# A nanobody against the B5 domain of phenylalanine--tRNA ligase

Target sequence: FLHKIQNVREEYVKKILGIKTSKEEICKHVMRMRMNCDIENGVIRVTVPQYRVDILNEIDVVEDIAMSIGYNNLEP

Starting nanobody (VHH) sequence: EVQLVESGGGLVKPGGSLRLSCAASGFLSDFLFVAWFRQAPGKEREFVSAITRSGRTPYADSVKGRFTISRDNAKNSLYLQMNSLRAEDTAVYYCAARSYGGPPSFGPGGFDYWGQGTLVTVSS

Backbone model:
Amino acid sequence: FLHKIQNVREEYVKKILGIKTSKEEICKHVMRMRMNCDIENGVIRVTVPQYRVDILNEIDVVEDIAMSIGYNNLEP
Amino acid sequence: EVQLVESGGGLVKPGGSLRLSCAASGFLSDFLFVAWFRQAPGKEREFVSAITRSGRTPYADSVKGRFTISRDNAKNSLYLQMNSLRAEDTAVYYCAARSYGGPPSFGPGGFDYWGQGTLVTVSS
């Protein structure tokens, strides 16, 4: 029984969110959302815990990144 | 272009409930976030809740446990079930939507489309 690994492309994140960013900043947001993130051979690899049943595809990780960015406006 | 129309506002006693609706002319599933905001008299417009493309539902701390956001894609509608209403919930409530292609934000400046609002009054 394997943990899900979801690959995420930096250019896809930039396109979907309309932002300038880096692989390192992407992983920072992913880890803020409580998922492991490794950069290997220029590819962002996200380890999705089993309780995150809502993470099915690359776009779902991008949504998490958006949530992390958006939550900055909700924090007291 | 998407048009958003809120309904369901009215006068309610403290502890009461209301259900707000937002009808959209476009597909709500096409947006990164669809959300409810509110603006009390003399105050800034503030985030209440959103529902994401994947169905996640962040809430402002002030409404957690009392308000429930939902979406009906078949009816192309967004809802806010408001329970245990308090005087501080008195506000004009707005439906808002955020497209892809811009920096994500839960502040009002992060949303591209807005309804005209529906007034909720919680009167003691």
């Amino acid at each position: 029984f394997l943990h899900k690994i979801q690959n995420v492309r930096e250019e896809y994140v930039k396109k979907i969110l309309g932002i300038k960013t880096s692989k390192e900043e992407i992983c920072k947001h992913v880890m803020r959302m409580r998922m492991n993130c490794d950069i290997e051979n220029g590819v962002i690899r996200v380890t999705v815990p089993q309780y995150r049943v809502d993470i099915l595809n690359e776009i779902d990780v991008v949504e998490d990144i958006a949530m992390s960015i958006g939550y900055n406006n909700l924090e007291p | 272009e998407v048009q958003l129309v809120e309904s369901g506002g009215g006068l309610v006693k403290p502890g009461g409930s209301l259900r707000l609706s937002c009808a959209a002319s476009g597909f709500l599933s096409d947006f990164l976030f669809v959300a409810w905001f509110r603006q009390a008299p003399g105050k800034e417009r503030e985030f209440v809740s959103a529902i994401t493309r994947s169905g996640r539902t962040p809430y402002a701390d002030s409404v957690k446990g009392r308000f429930t956001i939902s979406r009906d894609n078949a009816k192309n509608s967004l809802y806010l079930q408001m329970n245990s209403l308090r005087a501080e919930d008195t506000a004009v409530y707005y439906c808002a939507a955020r497209s892809y292609g811009g920096p994500p934000s839960f502040g009002p400046g992060g949303f591209d489309y807005w309804g005209q609002g529906t007034l909720v009054t919680v009167s003691s």

The target was the B5 domain of the phenylalanine--tRNA ligase beta subunit from Saccharolobus islandicus. Its mostly helical site included nonpolar residues (I16, L17, I19, A66, M67, I69, L74), acidic residues (D54, D60, E63, D64), and G70, Y71 and N73. Numbering is sequential along each chain and follows no antibody scheme. All structures and binding outcomes here were computed rather than measured.

## The CDR1 and CDR3 loops

The first candidate was L32->V in CDR1, and its predicted effect on binding was unfavorable. Valine is shorter than leucine, but neither this candidate nor the starting design could be placed reliably on the target, so contacts offered no explanation. L32 was kept.

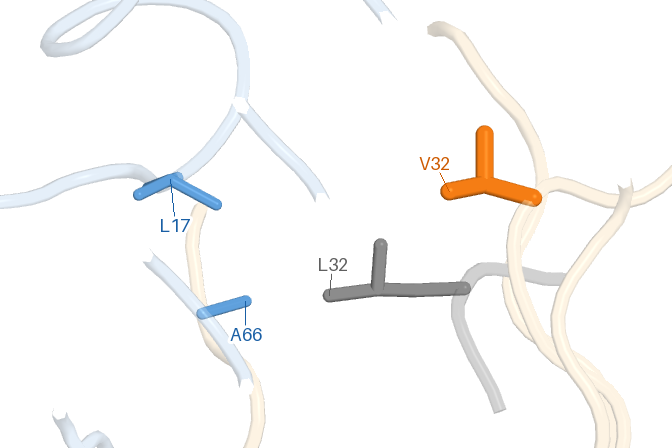
L32->V with target L17 and A66, showing the old side chain in gray, the new one in orange and target residues in blue. Dashes in these pictures mark polar contacts in a single prediction; only those that persist from model to model count as bonds in the text.

Our calculations indicated that P103->G with P104->V, both in CDR3, slightly favored complex formation. The binder now had a credible pose: G103 made a backbone-to-backbone hydrogen bond with target L17, and V104 rested against target L17, I19, A66 and I69. Proline restricts the backbone and lacks an amide hydrogen, so replacing both may have let the loop fit this nonpolar patch. This became the best design so far.

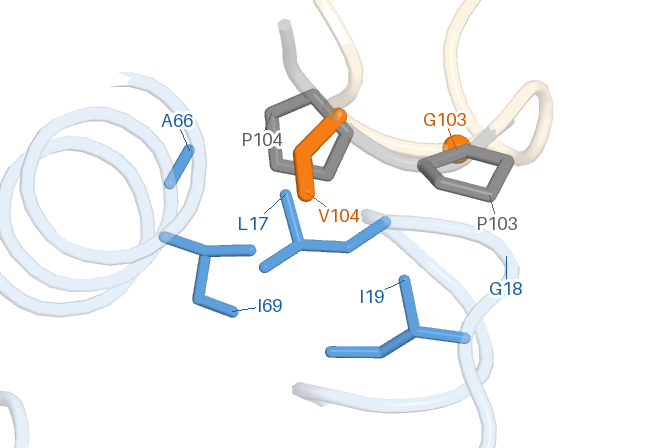
P103->G and P104->V with target L17, G18, I19, A66 and I69.

Next came V104->I with S105->A, which tended to leave predicted binding unchanged. Binder V104 had occupied the nonpolar patch, while S105 only grazed target N73. Making both more hydrophobic brought no evident benefit and left the pose uncertain, and neither substitution was kept.

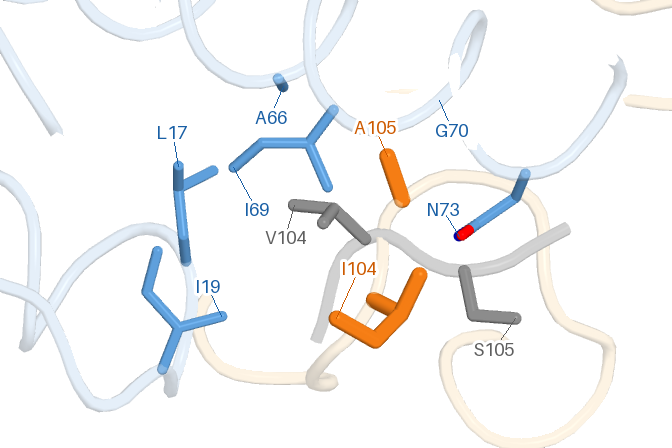
V104->I and S105->A with target L17, I19, A66, I69 and N73.

The variant with S54->G in CDR2 and V104->P looked, in the model, neither better nor worse than the best design so far. Binder S54 had hydrogen-bonded to target E63 through both backbone and side chain, and V104 had supplied nonpolar packing. No dependable pose emerged to show whether the substitutions offset each other, and the pair was set aside.

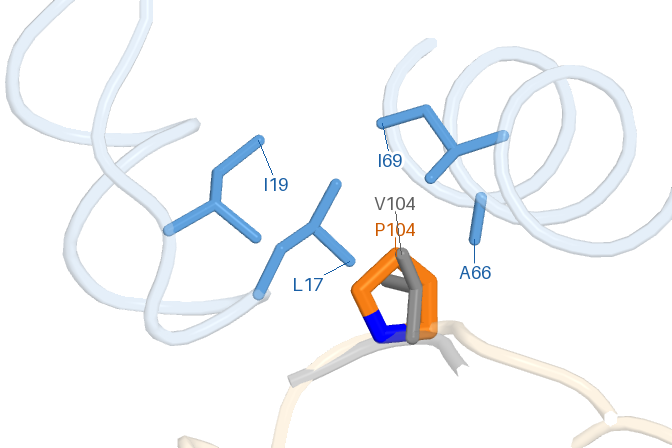
V104->P with target L17, I19, A66 and I69.

For G101->S with V104->P, the computed effect on binding was unfavorable. The backbone of binder G101 had bonded to that of target I16, whereas the candidate had no reliable placement. Losing a glycine and restoring a proline may have restricted CDR3, though their effects could not be separated. Both were dropped.

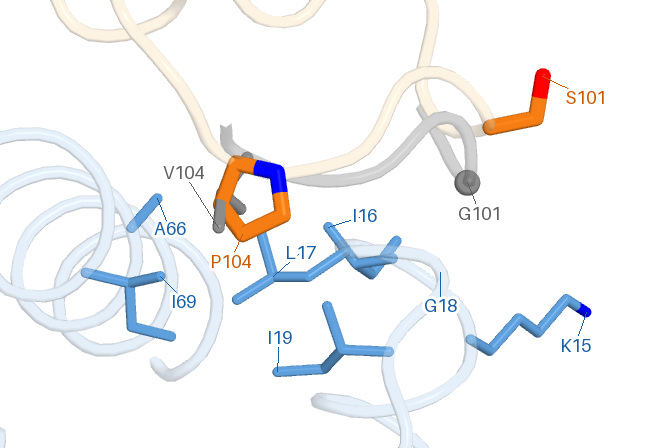
G101->S and V104->P with target I16, L17, I19, A66 and I69.

The calculations indicated that R98->M with S105->N, both in CDR3, strongly favored complex formation. Binder N105 lay against target N73, which the shorter serine had only brushed, while position 98 made no consistent target contact before or after. Elsewhere, binder F33 gained contact with target A66, and binder R56 met target D60 and hydrogen-bonded to its backbone. Asparagine's reach may have helped, or methionine may have influenced the loops indirectly. Both were carried forward.

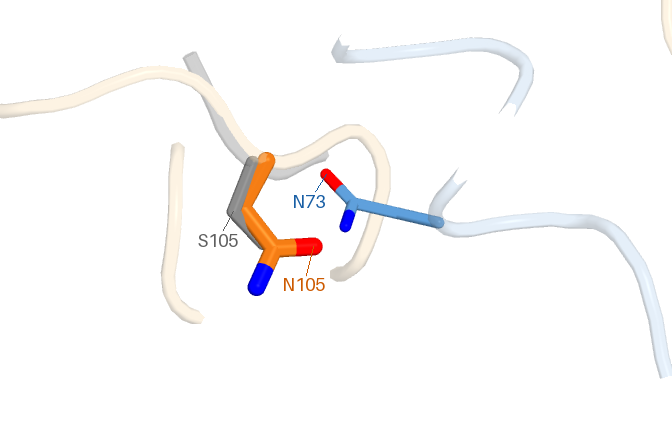
S105->N with target N73.

Then came F33->E in CDR1 with V104->W, which greatly worsened predicted binding. Binder F33 had covered target A66 and M67, and V104 had touched target L17, A66 and I69. The candidate's pose was unreliable. A charge facing nonpolar surface, an oversized ring at 104, or both could have been responsible, and neither was kept.

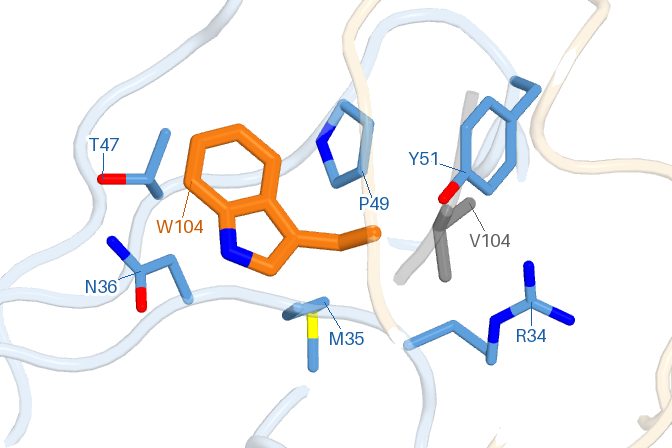
V104->W, with the old binder overlaid on the new pose, beside target R34, M35, N36, T47, P49 and Y51.

## CDR2 and the surface around target E63 and M67

The R56->V variant looked about equal in predicted binding to the best design so far. Binder R56 had formed salt bridges with target D54, E63 and D64 and bonded to the backbone of target D60, whereas valine kept only the contact with target M67. Binder R53 also lost target I59 and E63, and binder F33 lost target M67.

These losses did not explain the neutral result. Possibly the salt bridges were offset by the cost of stripping water from the charges and by repulsion from nearby target R52. Binder R56 stayed.

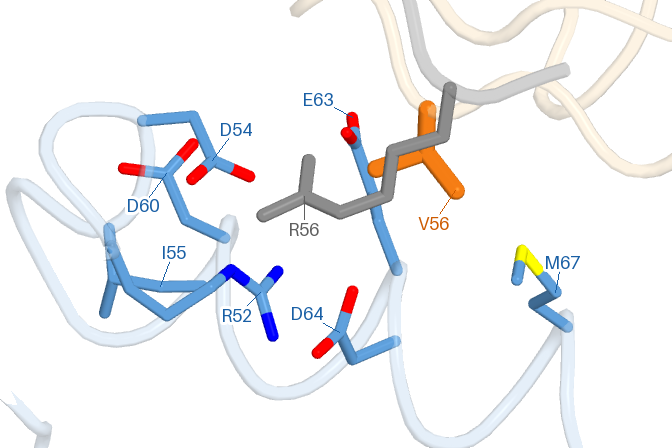
R56->V with target R52, D54, D60, E63, D64 and M67.

For P58->I in CDR2 with G103->N in CDR3, the predicted effect was unfavorable. Binder P58 had touched target M67 and Y71, but isoleucine reached only M67. Binder N103 preserved the backbone bond to target L17. Among other shifts, binder T52 gained contact with target M67, while binder L32 lost target L17 and binder R56 lost its salt bridge to target D54. The losses may have outweighed the gains, and the pair was discarded.

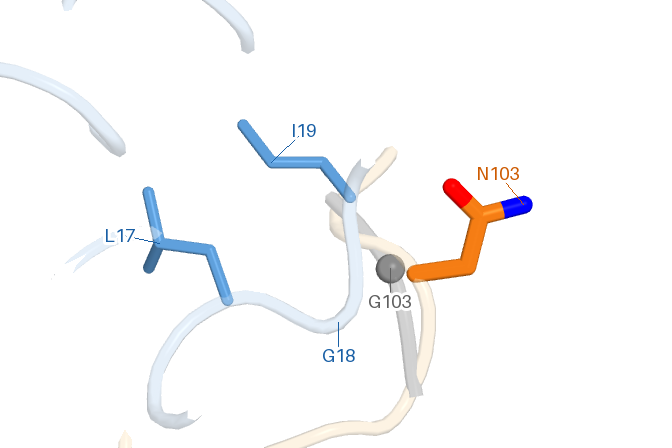
G103->N with target L17, G18 and I19.

Our calculations indicated that S54->G alone favored complex formation. Binder G54 kept the backbone hydrogen bond to target E63 and gave up the one from the serine hydroxyl, so the contacts did not account for the gain. Glycine tolerates backbone angles that strain other residues and may have relaxed CDR2. This became the best design so far.

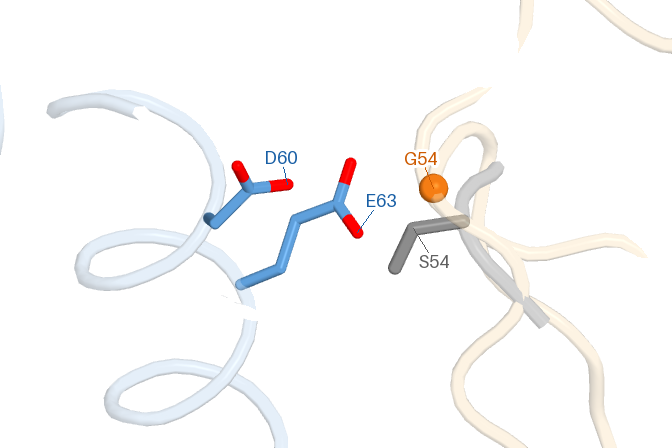
S54->G with target D60 and E63.

## CDR3 and the nonpolar patch

Next was V104->P on its own, which sharply worsened predicted binding. Valine had sat against target L17, A66 and I69, and with proline the binder could no longer be placed with confidence. This isolated the cost of proline at 104, plausibly a result of its constrained backbone. V104 was retained.

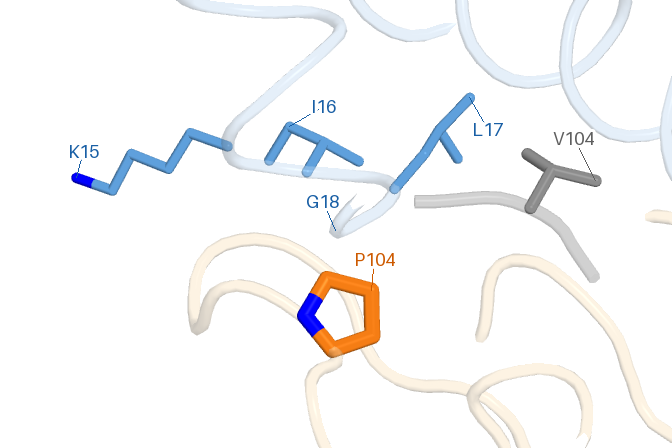
V104->P, with the old binder overlaid on the new pose, beside target K15, I16, L17 and G18.

The variant with G101->E and F106->T looked like a far worse binder in the model. Binder G101 had bonded to the backbone of target I16, and F106 had lain over target G70 and L74. In the changed pose, E101 just brushed target Y12 and T106 had no lasting contact. A helix glycine such as target G70 leaves room for a ring that threonine probably could not replace, though the new charge may also have mattered. Neither was kept.

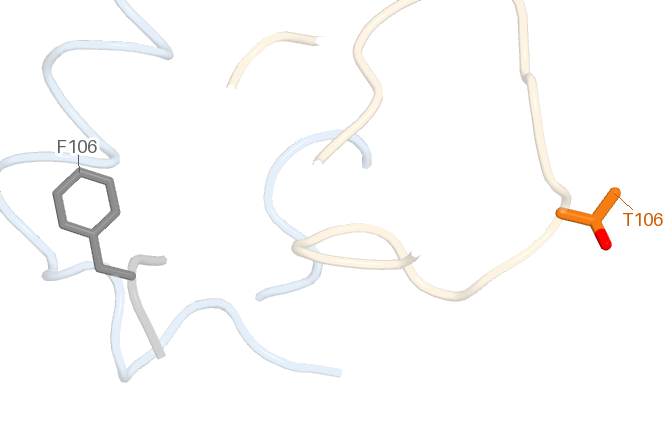
F106->T, with the old binder overlaid on the new pose and no target residue near enough to draw.

For V104->P with N105->S, the computed effect was strongly unfavorable. The pair undid earlier substitutions facing the nonpolar patch and target N73, and no trustworthy pose remained. Proline alone had already been very costly, so this said little about binder position 105. The best design so far stood.

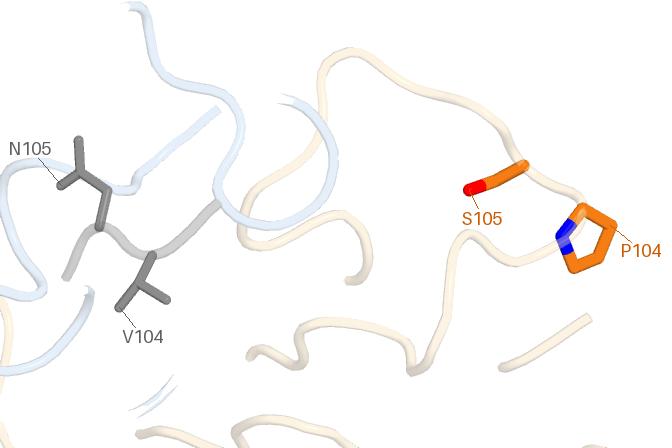
V104->P and N105->S, with the old binder overlaid on the new pose and no target residue within drawing range.

## CDR2 and CDR3 across the site

The calculations indicated that T52->S in CDR2 with V104->P disfavored complex formation. Binder S52 kept threonine's hydrogen bond to target E63 but, lacking the methyl group, no longer packed against it. Here P104 still reached target L17, A66 and I69, and binder F106 gained a backbone bond to target G70, while binder L32 lost target L17. Touching the same residues apparently did not ensure an equally good fit, and the pair was dropped.

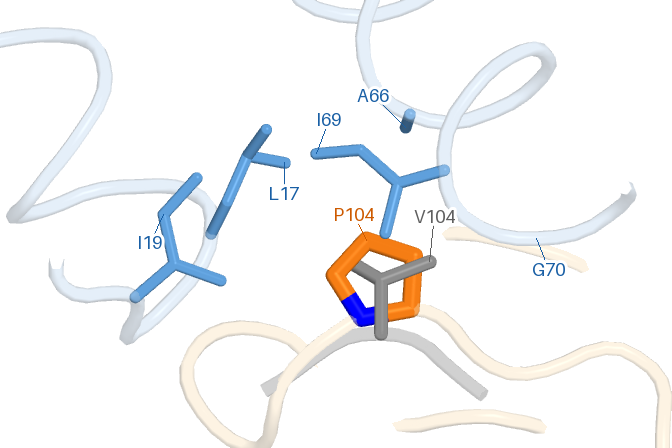
V104->P with target L17, I19, A66, I69 and G70.

Then came T52->Y with G54->N, which greatly weakened predicted binding. Both binder positions had hydrogen-bonded to target E63, and the candidate's placement was uncertain. Larger side chains may have crowded this close approach, although neither could be blamed individually. T52 and G54 stayed.

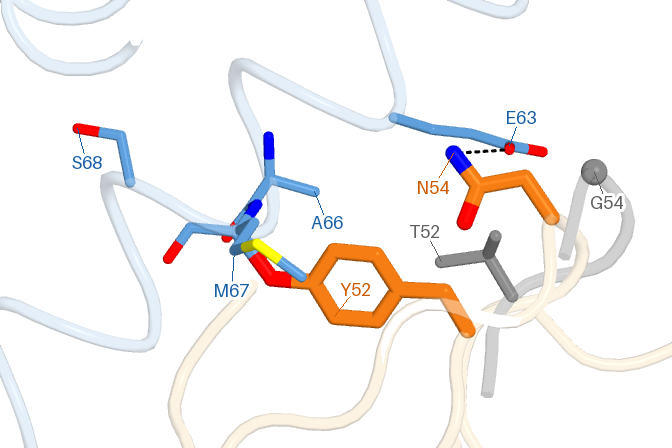
T52->Y and G54->N with target E63, A66, M67 and S68.

The variant with G54->N and V104->N was predicted to bind far worse than the best design so far. No credible pose showed what became of the bond to target E63 or the packing on target L17, A66 and I69. A polar amide would be expected to suit that nonpolar patch poorly, and losing the CDR2 glycine may have added to the cost. Both were discarded.

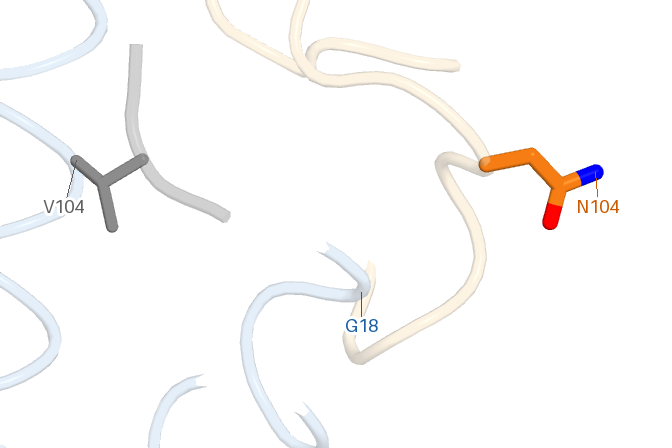
V104->N, with the old binder overlaid on the new pose, beside target G18.

For V104->L alone, the predicted effect was strongly unfavorable. Leucine still contacted target L17, A66 and I69, and even added a backbone bond to L17. However, binder L32 lost target L17, binder T52 lost its packing on target E63, and binder R56 lost its bond to the backbone of target D54. Binder D61 also came near the like-charged target E75. The longer side chain may have shifted the whole binder, and valine was kept.

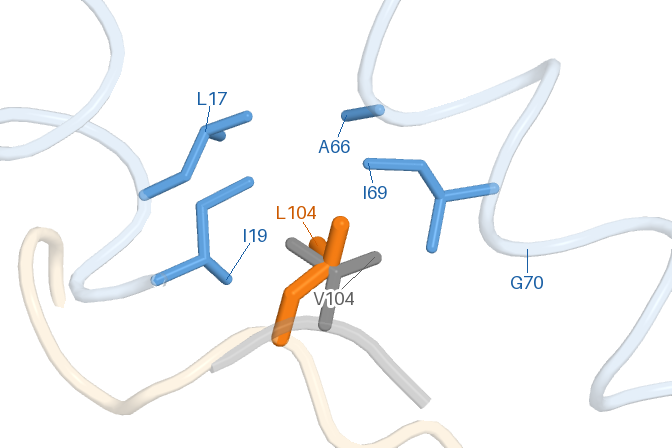
V104->L with target L17, I19, A66, I69 and G70.

Our calculations indicated that G101->S with V104->P, repeated on the current design, strongly disfavored complex formation. The binder adopted a different pose in which neither position held a steady contact, giving up the backbone bond to target I16 and valine's nonpolar packing. This again suggested that CDR3 tolerated added backbone restraint poorly, and the pair was not kept.

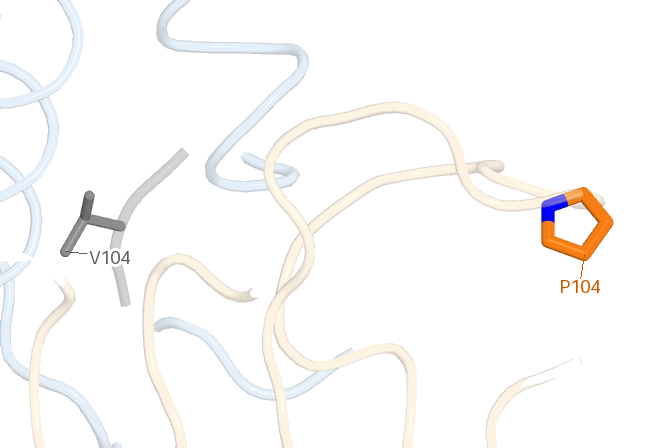
V104->P, with the old binder overlaid on the new pose and no target residue close enough to show.

## The whole interface

The best design overall carried S54->G, R98->M, P103->G, P104->V and S105->N. It was predicted to bind far better than the starting design, with moderate confidence in the modelled interface.

Final sequence: EVQLVESGGGLVKPGGSLRLSCAASGFLSDFLFVAWFRQAPGKEREFVSAITRGGRTPYADSVKGRFTISRDNAKNSLYLQMNSLRAEDTAVYYCAAMSYGGGVNFGPGGFDYWGQGTLVTVSS

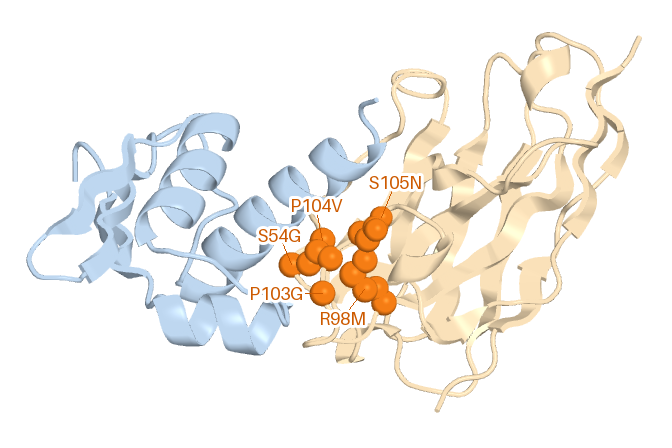
The final complex, with the target in pale blue, the binder in pale orange and side chains that differ from the start as orange spheres.

The predictions favored a CDR3 with glycines at 101 and 103, bonding to the backbones of target I16 and L17, and a compact nonpolar valine at 104 against target L17, A66 and I69. Isoleucine there was neutral in its one paired test. Binder N105 met target N73, though its benefit was never separated from that of M98. Around these, large nonpolar or aromatic binder residues covered the surface: L32 on target L17, F33 on target A66 and M67, Y100 on target I16, F106 on target G70 and L74, and framework F47 on target L74.

In CDR2, the predictions favored small residues, T52 and G54, hydrogen-bonding to target E63, with P58 against target M67 and Y71. Binder R56 engaged the acidic patch, but valine did about as well, so its salt bridges appeared dispensable.

The clearest things the predictions advised against were proline and leucine at binder position 104. Shortening L32 to valine was also disfavored in the starting design. On the weaker evidence of paired substitutions, so were tryptophan or asparagine at 104, glutamate at 33, larger residues at 52, 54 or 101, and loss of the ring at 106.